The surface that this binder covers is mostly β-strand, with a nonpolar strip rich in valine running through its middle. Acidic and basic side chains interrupt the strip at its edges, and a neighbouring helix borders one side. A partner must therefore offer nonpolar side chains to the strip and well-matched polar or charged groups to its margins. The target is a PqqD family protein from Chloroflexota, and the sequence shown may be one domain of it. The binder is a nanobody, a single antibody domain that makes contact mainly through three loops, CDR1 to CDR3. Every structure and every binding effect described here is computed; none has been measured.

The target sequence is: MELNKYPAPHNQVATRIVDGSAVIVLADSGEVMVLNAVGTRIWQLTDGIRTVQEIIESIQREYAVAPEQAHNDVAELLQKLMDSNALVLREQPIPSPIK

The starting nanobody, the first baseline, is: QVQLVESGGGLVQPGGSLRLSCAASGFTISSRIMSWVRQAPGEGFEWVSSISRSGRTADGDSAKGRFTTSRDDAKNTLYLQMSNLQPEDTGVYYCATDSSLGGFYGRSSWGQGTQVTVSS

Here is the predicted structure of the unmutated complex.
Amino acid sequence: MELNKYPAPHNQVATRIVDGSAVIVLADSGEVMVLNAVGTRIWQLTDGIRTVQEIIESIQREYAVAPEQAHNDVAELLQKLMDSNALVLREQPIPSPIK
Amino acid sequence: QVQLVESGGGLVQPGGSLRLSCAASGFTISSRIMSWVRQAPGEGFEWVSSISRSGRTADGDSAKGRFTTSRDDAKNTLYLQMSNLQPEDTGVYYCATDSSLGGFYGRSSWGQGTQVTVSS
């Protein structure tokens, strides 16, 4: 997993947080994915503005886990989302004209 | 062997109502997040609604205010009550379950769909 890339939701994705769980629907396939609590937090951090490394560091701090475990868990989820066409890795951050 | 069977679709005039059912077997419906999705001819899939394990619902933008998702745990059945239907609601409606059995996500299972046609 390239740590300096900017993960962002694929433009086909419809997503909502339902009772603490992210629900992700892919327009192209109709697949519905539901994330657990940690996966939901990782998904919330995939904003196209944070790098993979920044997401890993956030999970490490928020869940007080070893750096290697945070890296592996984040990388596994992001890879599964990319494989499903729910996520893209950007070379550049999404332009942020306002906050 | 998870199985989902949608029913209750049909032909209805604009402004009409339909209630869709999704009978589930192979799992307990209240143990999963359940969703309705739809696909119009020649279009991608669109999220309609989801219901959480505790029974809370979230609706997609096109369904908001007109569709109500519920479930009957005793019958292991998910429902979509649709009202004020318009031609744009025409499509095949599918119910889907999450398959989050561990880790961060799961693959969905979904049924064969039921056709809804809104035409004058």

Residues are numbered sequentially along each chain, not by an antibody scheme. In the starting model, binder I33 in CDR1 lies against target V34. In CDR2, S52 and S54 hydrogen-bond to target D19, A58 touches V18, and the backbone of D59 hydrogen-bonds to R16. Nearby, framework D61 forms a salt bridge with R16, W47 covers R16 and V25, and F45 pairs backbone to backbone with A27. In CDR3, D98 meets V34, F104 pairs through its backbone with N36 and reaches G39, D73 and L77, Y105 sits over M33, L35 and K80, and the S108 side chain hydrogen-bonds to the backbone of V32.

The first variant is A58D/D98V/F104N. Scoring against the target places it below the baseline, a plain predicted loss, so the baseline is unchanged. The modelled contacts look respectable: D58 keeps V18 and adds a salt bridge with target R16, V98 spreads over V32, M33 and V34, and N104 keeps the backbone pairing with N36 while adding a further hydrogen bond to it. N104 does give up F104's contacts with G39 and D73. These contacts do not explain the loss, and the three replacements cannot be judged separately.

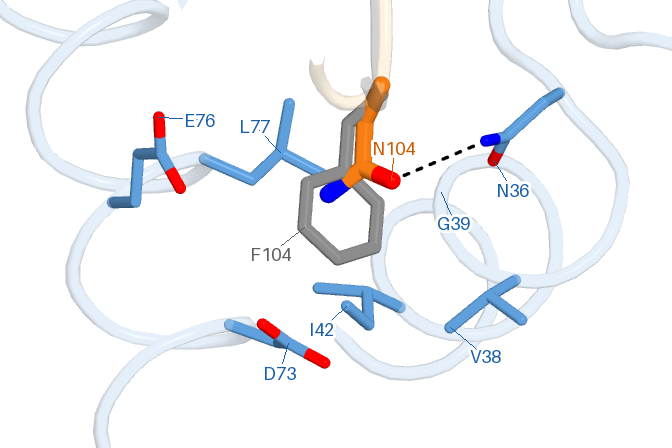
Close-up of F104N, with the old side chain in gray, the new one in orange and target residues N36, V38, G39, I42, D73, E76 and L77 in blue. Dashes in these pictures mark polar contacts in a single prediction; the description keeps to bonds found in a majority of the models.

Next comes G106L/R107L, two neighbouring replacements in CDR3. For the binder in complex with the target, this is predicted to be a strongly affinity-reducing change, and the baseline stands. Before the change, G106 lies close to target V32, M33 and V34, while R107 skirts E31 and V32. The variant's placement is too uncertain for its new contacts to be read. One likely factor is that L107 removes a positive charge beside acidic E31, though the effect of L106 is not separated from it.

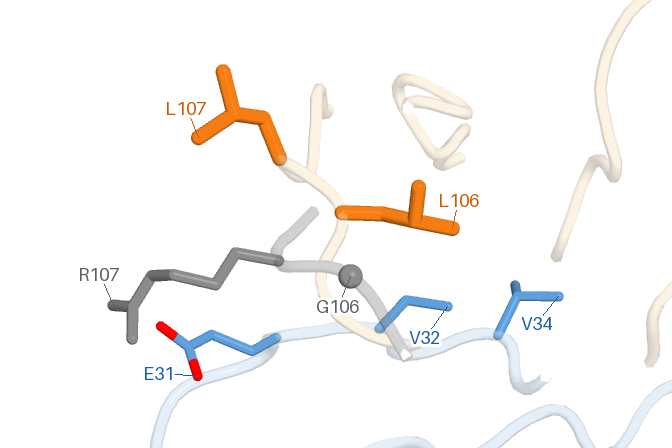
Close-up of G106L and R107L, with target residues E31, V32 and V34.

The variant I33P/G103S/F104L joins one CDR1 replacement to two in CDR3. Its predicted target affinity is plainly lower than the baseline's, and it is set aside. I33 had rested against target V34, the backbone of G103 had hydrogen-bonded to N36, and F104 had combined backbone pairing to N36 with side-chain contact to G39, D73 and L77. No dependable new contacts can be described. P33 offers a smaller nonpolar surface than isoleucine, which may weaken the meeting with V34, but any of the three replacements could contribute.

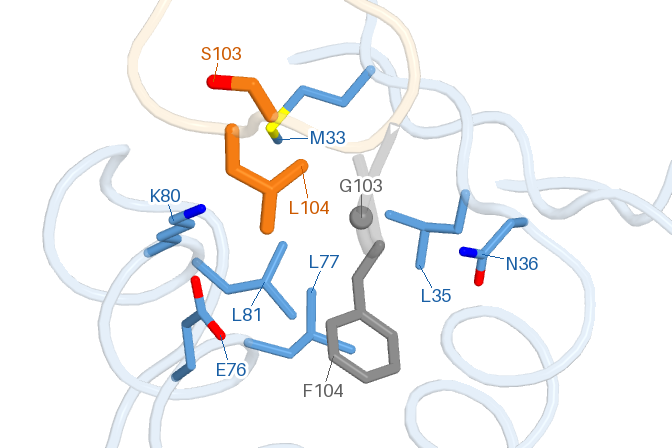
Close-up of F104L and G103S, the variant laid onto the earlier design's pose, with target residues M33, L35, N36, E76, L77, K80 and L81.

A58D/F104N repeats two of the first variant's replacements and leaves D98 in place. It is predicted to be a worse binder than the baseline, again by a plain margin, and is not carried forward. A58 had touched target V18, and F104 had paired with N36 and covered G39, D73 and L77; the variant's own interface is not modelled reliably. The comparison is still useful: since the loss appears without D98V, that replacement is not needed to produce it. Whether D58, N104 or the two together are responsible remains open.

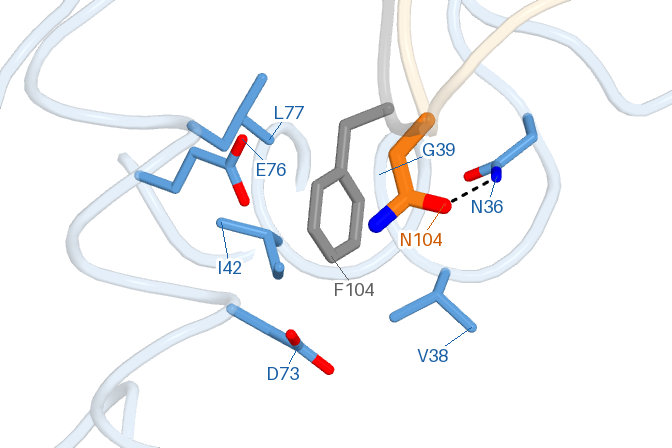
Close-up of F104N, with target residues N36, V38, G39, I42, D73, E76 and L77.

In S35N/R107P, one replacement lies at the end of CDR1 and the other in CDR3. Scoring places the variant far below the baseline, a large predicted loss, and the baseline is retained. S35 is a small residue near target V23 and V32, and R107 lies near E31 and V32. The modelled complex is too unsure to show what replaces those approaches. Asparagine is larger than serine and still polar, so it may suit the space beside two valines poorly; P107 also lacks arginine's charge, and the two effects are not separated.

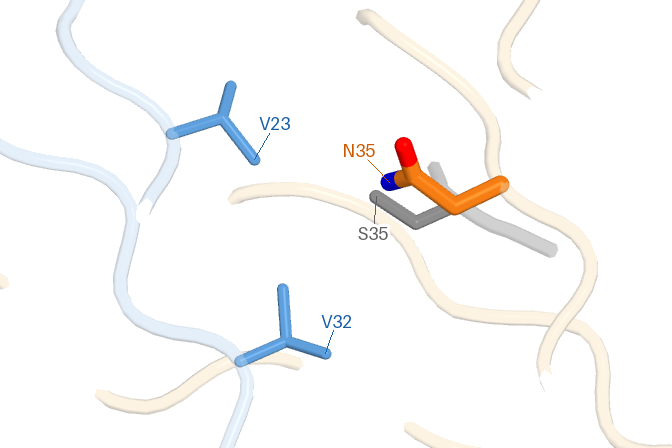
Close-up of S35N, with target residues V23 and V32.

S52D/S108V alters CDR2 and CDR3 together. In complex with the target, it is predicted to be a strongly affinity-reducing change, and the baseline remains. Originally S52 hydrogen-bonds to target D19, and the S108 side chain hydrogen-bonds to the backbone of V32. No trustworthy contacts are available for the replacements. A plausible reason for the loss is that D52 sets one negative charge against another at D19. Valine at 108 also lacks the hydroxyl that serine uses, so the blame cannot be assigned to one position.

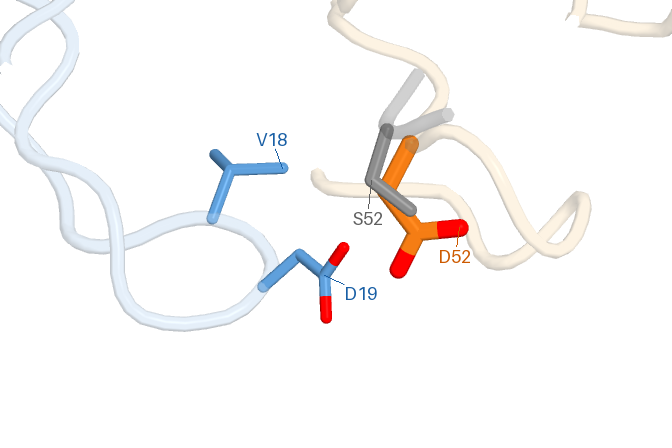
Close-up of S52D, with target residues V18 and D19.

S52R/S54R places two arginines in CDR2. Its predicted target affinity is far lower than the baseline's, so neither replacement is kept. Both serines had hydrogen-bonded to target D19, and S52 had also lain against it. The variant's position on the target is unresolved. Charge alone would make arginine seem welcome beside an aspartate, so it does not account for the result. The much greater size of two arginines, where two small side chains had fitted, is a possible cause.

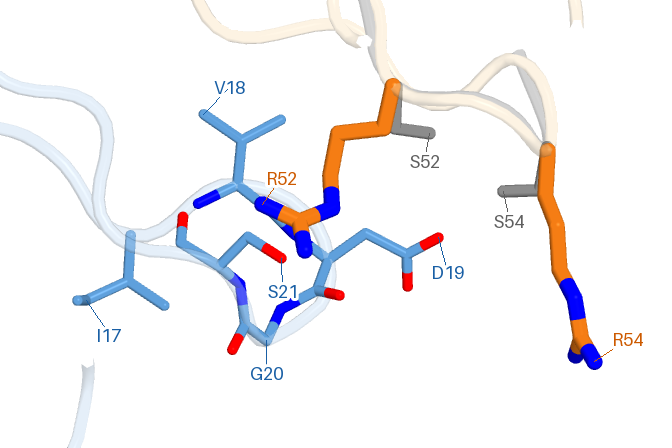
Close-up of S52R and S54R, the variant laid onto the earlier design's pose, with target residues I17, V18, D19, G20 and S21.

I33F/D59H pairs a CDR1 replacement with one in CDR2. It is predicted to be a better binder, by a plain margin, and becomes the new baseline. I33 had met only V34 on the target; F33 reaches V18, S21, V23 and V34. H59, by contrast, merely comes near R16, without the backbone hydrogen bond that D59 made. The larger aromatic side chain probably helps by covering more of the nonpolar strip, although D59H has not been tested apart from it.

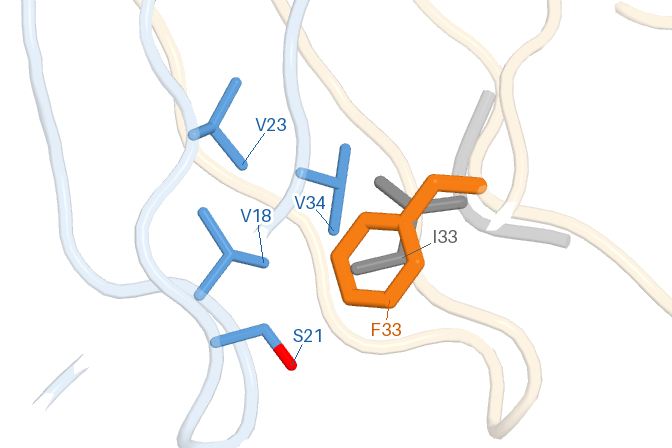
Close-up of I33F, with target residues V18, S21, V23 and V34.

On this baseline, which now carries F33 and H59, the variant S100I/R107N changes two CDR3 positions. Scoring places it far below the baseline, a large predicted loss, and it is not carried forward. S100 had lain at the edge of target V34, and R107 had approached E31. The new arrangement cannot be read with confidence. As with leucine and proline before it, asparagine at 107 removes the positive charge near acidic E31, which may be costly; the share due to I100 is unknown.

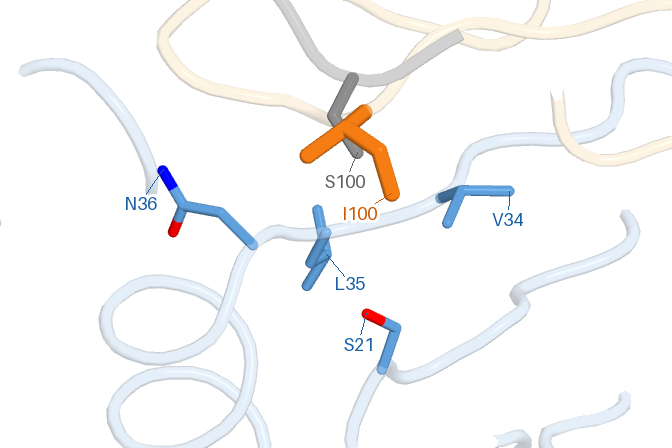
Close-up of S100I, with target residues S21, V34, L35 and N36.

S54I/S100R makes one replacement in CDR2 and one in CDR3. For the binder in complex with the target, it is predicted to be an affinity-reducing change of plain size, and the baseline holds. S54 had hydrogen-bonded to target D19; I54 still lies against D19 but has no polar group to offer it. R100 finds no lasting partner, where S100 had at least approached V34. The exchange of a hydrogen bond for nonpolar contact with an acid is a likely weakness, but R100 may also contribute.

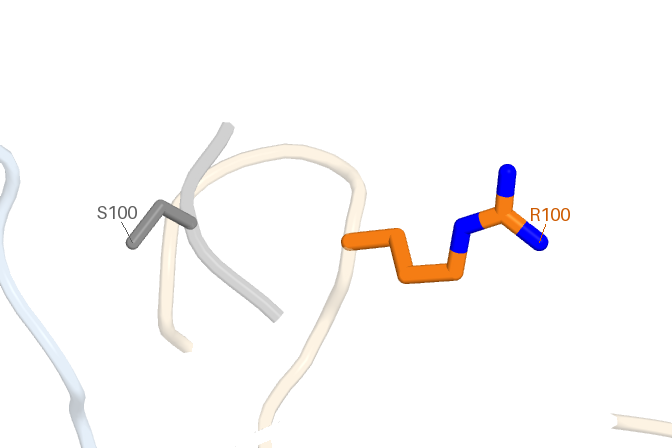
Close-up of S100R, the old binder laid onto the new pose, with no target residue close enough to be drawn.

M34S/A58D/D98V/F104N brings back the first variant's three replacements and adds one in CDR1. Its predicted target affinity is plainly higher than the baseline's, and all four replacements are carried forward. D58 forms a salt bridge with target R16 and also touches V18; V98 covers V32 and V34; N104 pairs through its backbone with N36 and touches L77, where F104 had touched E76 and L77. Residue 34 makes no steady target contact before or after, and F33 loses S21. The same trio fell short earlier, so its value seems to depend on its surroundings: F33 and H59 are now present, and so is S34. Which of these matters is not resolved.

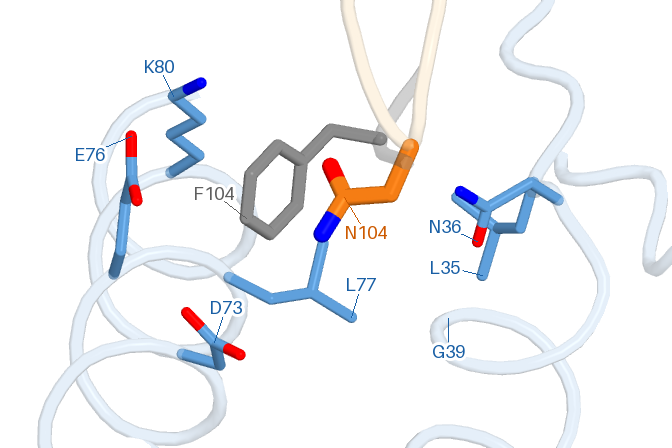
Close-up of F104N, with target residues L35, N36, G39, D73, E76, L77 and K80.

R56Q/H59W/Y105K changes two CDR2 positions and one in CDR3. It is predicted to be a far worse binder than the new baseline, which stays in place. Q56 still touches target D19 and hydrogen-bonds to its backbone, but W59 loses the backbone hydrogen bond that H59 had made to R16. K105 gives up the tyrosine's contacts with M33, L35 and K80. The binder also shifts, costing N104 its backbone pairing with N36 and S108 its contact with V32. Putting a positive lysine in place of an aromatic ring near target K80 is a probable source of trouble, though not an isolated one.

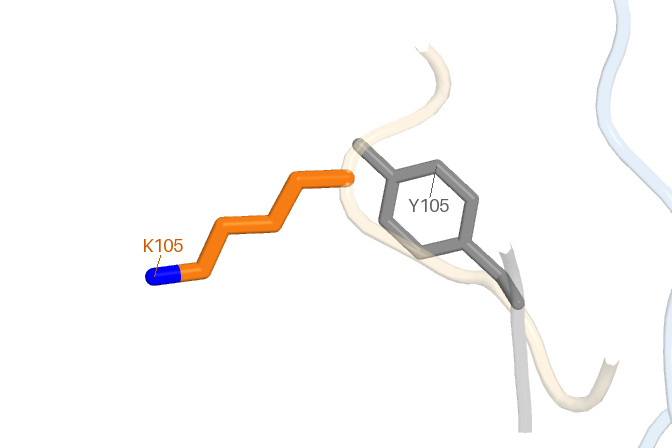
Close-up of Y105K, the old binder laid onto the new pose, with no target residue close enough to be drawn.

D58H/V98I/N104V/G106L combines one CDR2 replacement with three in CDR3. Scoring places it far below the baseline, a large predicted loss, and none of the four is kept. H58 still touches target V18 but loses the salt bridge with R16. I98 keeps valine's contacts with V32 and V34, V104 keeps L77 but not N36, and L106 comes only near V32 and M33. Y105 also loses L35, and S108 loses V32. The missing charge pair at R16 probably matters, but it is one change among several.

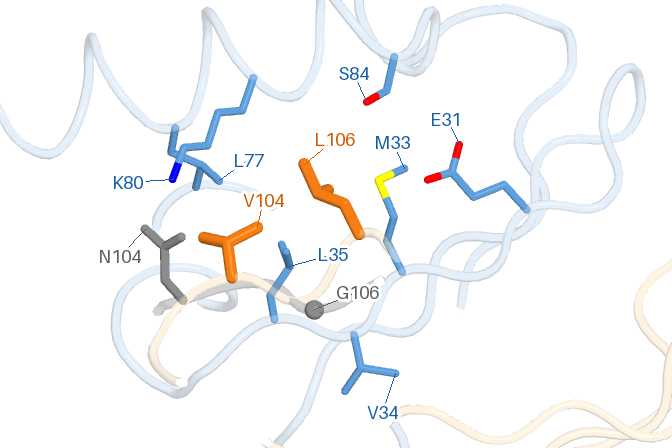
Close-up of N104V and G106L, with target residues E31, M33, V34, L35, L77, K80 and S84.

S52T/D58E makes two modest-looking replacements in CDR2. In complex with the target, it is predicted to be a strongly affinity-reducing change, and the baseline is untouched. T52 loses both the hydrogen bond and the contact with target D19, and lies against V18 instead. E58 preserves the salt bridge with R16 and the contact with V18, while H59 loses its backbone hydrogen bond to R16. Keeping the negative charge at 58 is evidently not enough here; the lost polar link to D19 may be part of the reason.

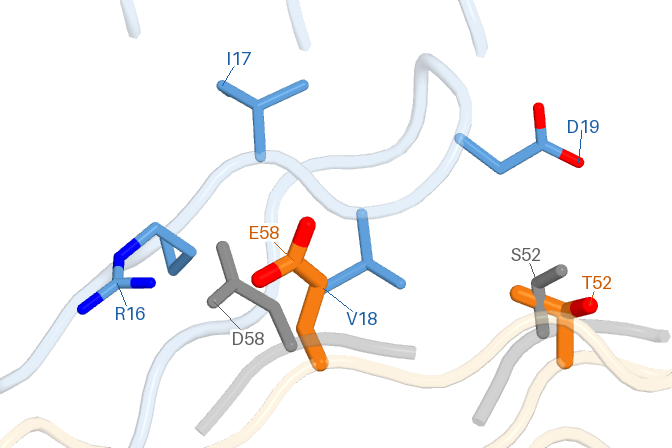
Close-up of D58E and S52T, with target residues R16, I17, V18 and D19.

S99M/L101S/G102A alters three CDR3 residues that have no steady contact with the target. Its predicted affinity is plainly higher than the baseline's, and it becomes the new baseline. The replacements themselves still make no steady contact. Elsewhere, F33 regains target S21, framework V37 meets V25 and A96 meets V32, while V98 gives up V32. The benefit may be indirect, through small adjustments of the loop and its neighbours, but the contacts do not establish how it arises or which replacement matters.

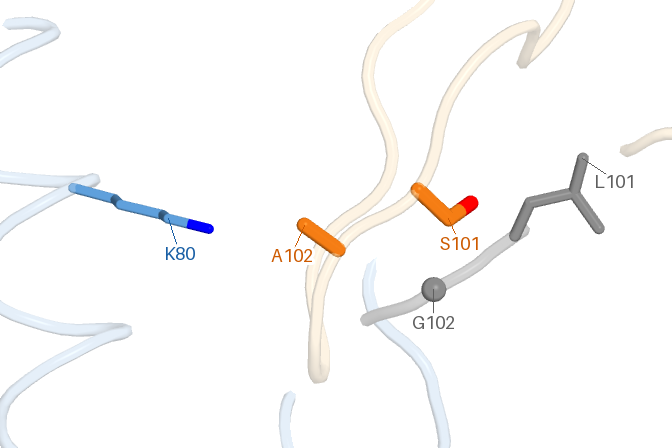
Close-up of G102A and L101S, the old binder laid onto the new pose, with target residue K80.

F33Y/S52N/V98I/S108Y touches all three CDRs. It is predicted to be a far worse binder than the baseline, and is dropped. In the baseline, F33 covers target V18, S21, V23 and V34, S52 hydrogen-bonds to D19, V98 meets V34, and S108 bonds to V32 through both its backbone and its side chain. The variant's interface is too uncertain to compare in detail. The bulk of tyrosine where S108 sits close to the strand is one possible cause among four replacements.

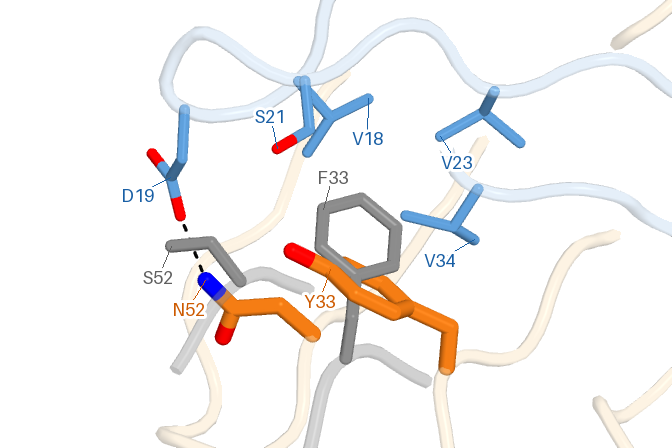
Close-up of F33Y and S52N, with target residues V18, D19, S21, V23 and V34.

F33S/N104Q changes CDR1 and CDR3. Scoring places it far below the baseline, a large predicted loss, and the baseline persists. F33 had spread across target V18, S21, V23 and V34, while N104 had hydrogen-bonded to N36 and touched V38 and G39. What the new residues do is not clear from the model. Serine is too small and polar to replace the phenylalanine's nonpolar coverage, which likely hurts; the longer amide at 104 may add to the loss.

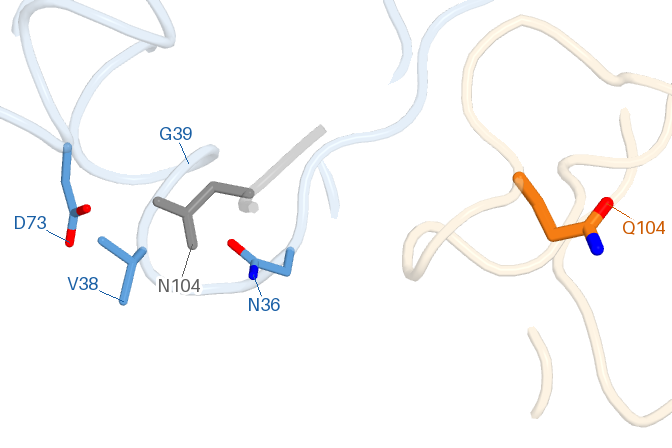
Close-up of N104Q, the variant laid onto the earlier design's pose, with target residues N36, V38, G39 and D73.

V98G/N104D makes two CDR3 replacements. Its predicted target affinity is far lower than the baseline's, so it too is left behind. V98 had met target V34, and N104 had held N36 by hydrogen bonds while touching V38 and G39. No firm account of the new contacts is possible. Glycine has no side chain to cover V34, a probable weakness, while D104 exchanges a neutral amide for a negative charge; their separate effects are unknown.

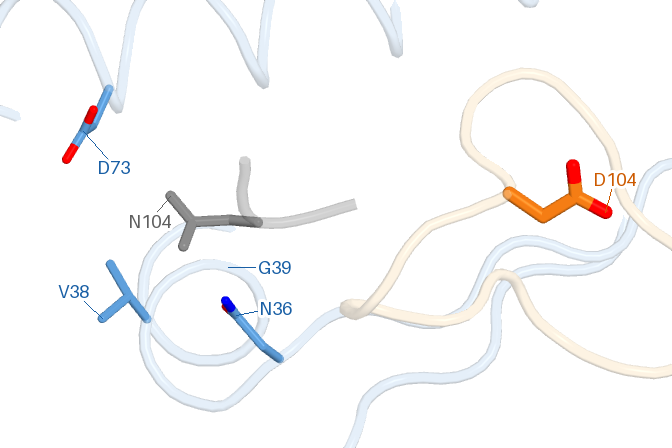
Close-up of N104D, the variant laid onto the earlier design's pose, with target residues N36, V38, G39 and D73.

With every variant considered, the best design is the baseline set by S99M/L101S/G102A. It differs from the start by I33F, M34S, A58D, D59H, D98V, S99M, L101S, G102A and F104N, and is predicted to bind far better than the starting nanobody.

The final nanobody sequence is: QVQLVESGGGLVQPGGSLRLSCAASGFTISSRFSSWVRQAPGEGFEWVSSISRSGRTDHGDSAKGRFTTSRDDAKNTLYLQMSNLQPEDTGVYYCATVMSSAGNYGRSSWGQGTQVTVSS

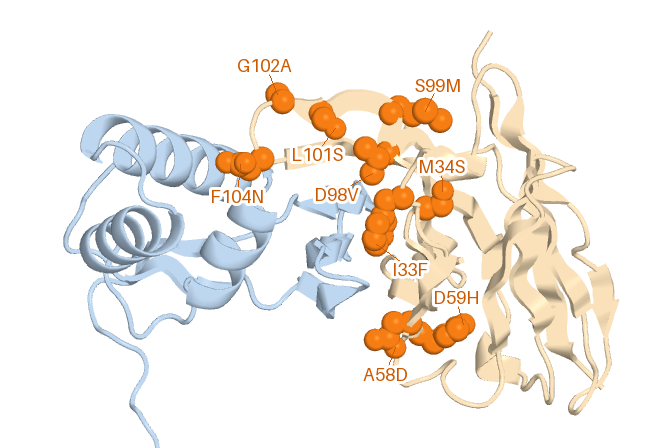
The whole final complex, with the target in pale blue, the binder in pale orange and the side chains that differ from the start as orange spheres.

What this target wants, as far as the predictions show, is a nonpolar centre with precise polar contacts around it. At position 33 they favor phenylalanine, which covers V18, V23 and V34; proline, serine and tyrosine all appear in weaker variants. At 98 they favor valine against V34, with isoleucine and glycine found only in losing combinations. Y105 suits the mixed surface of M33, L35, L77 and K80, and also hydrogen-bonds to E31; the variant carrying lysine there fares far worse.

Around D19, the predictions favor small, polar S52 and S54, with R56 adding a salt bridge. An acid, an arginine or even a near relative such as threonine or asparagine at 52 accompanies a large loss each time. At 58, aspartate pairs with R16 in the final design, but it also appears in two early losing variants, so it is best treated as dependent on its surroundings. The same caution applies to N104, which holds N36 in the final model; glutamine, aspartate and valine there all accompany large losses.

Along the strand edge, the predictions favor keeping G106, R107 and S108. G106 pairs with V34 through its backbone, R107 forms a salt bridge with E31, and S108 bonds to V32. Leucine at 106, uncharged residues at 107, and valine or tyrosine at 108 are best avoided, although every one of them was tried alongside other replacements. Finally, residues away from the interface deserve attention: the group at 99, 101 and 102 brings a predicted gain without steady target contact of its own.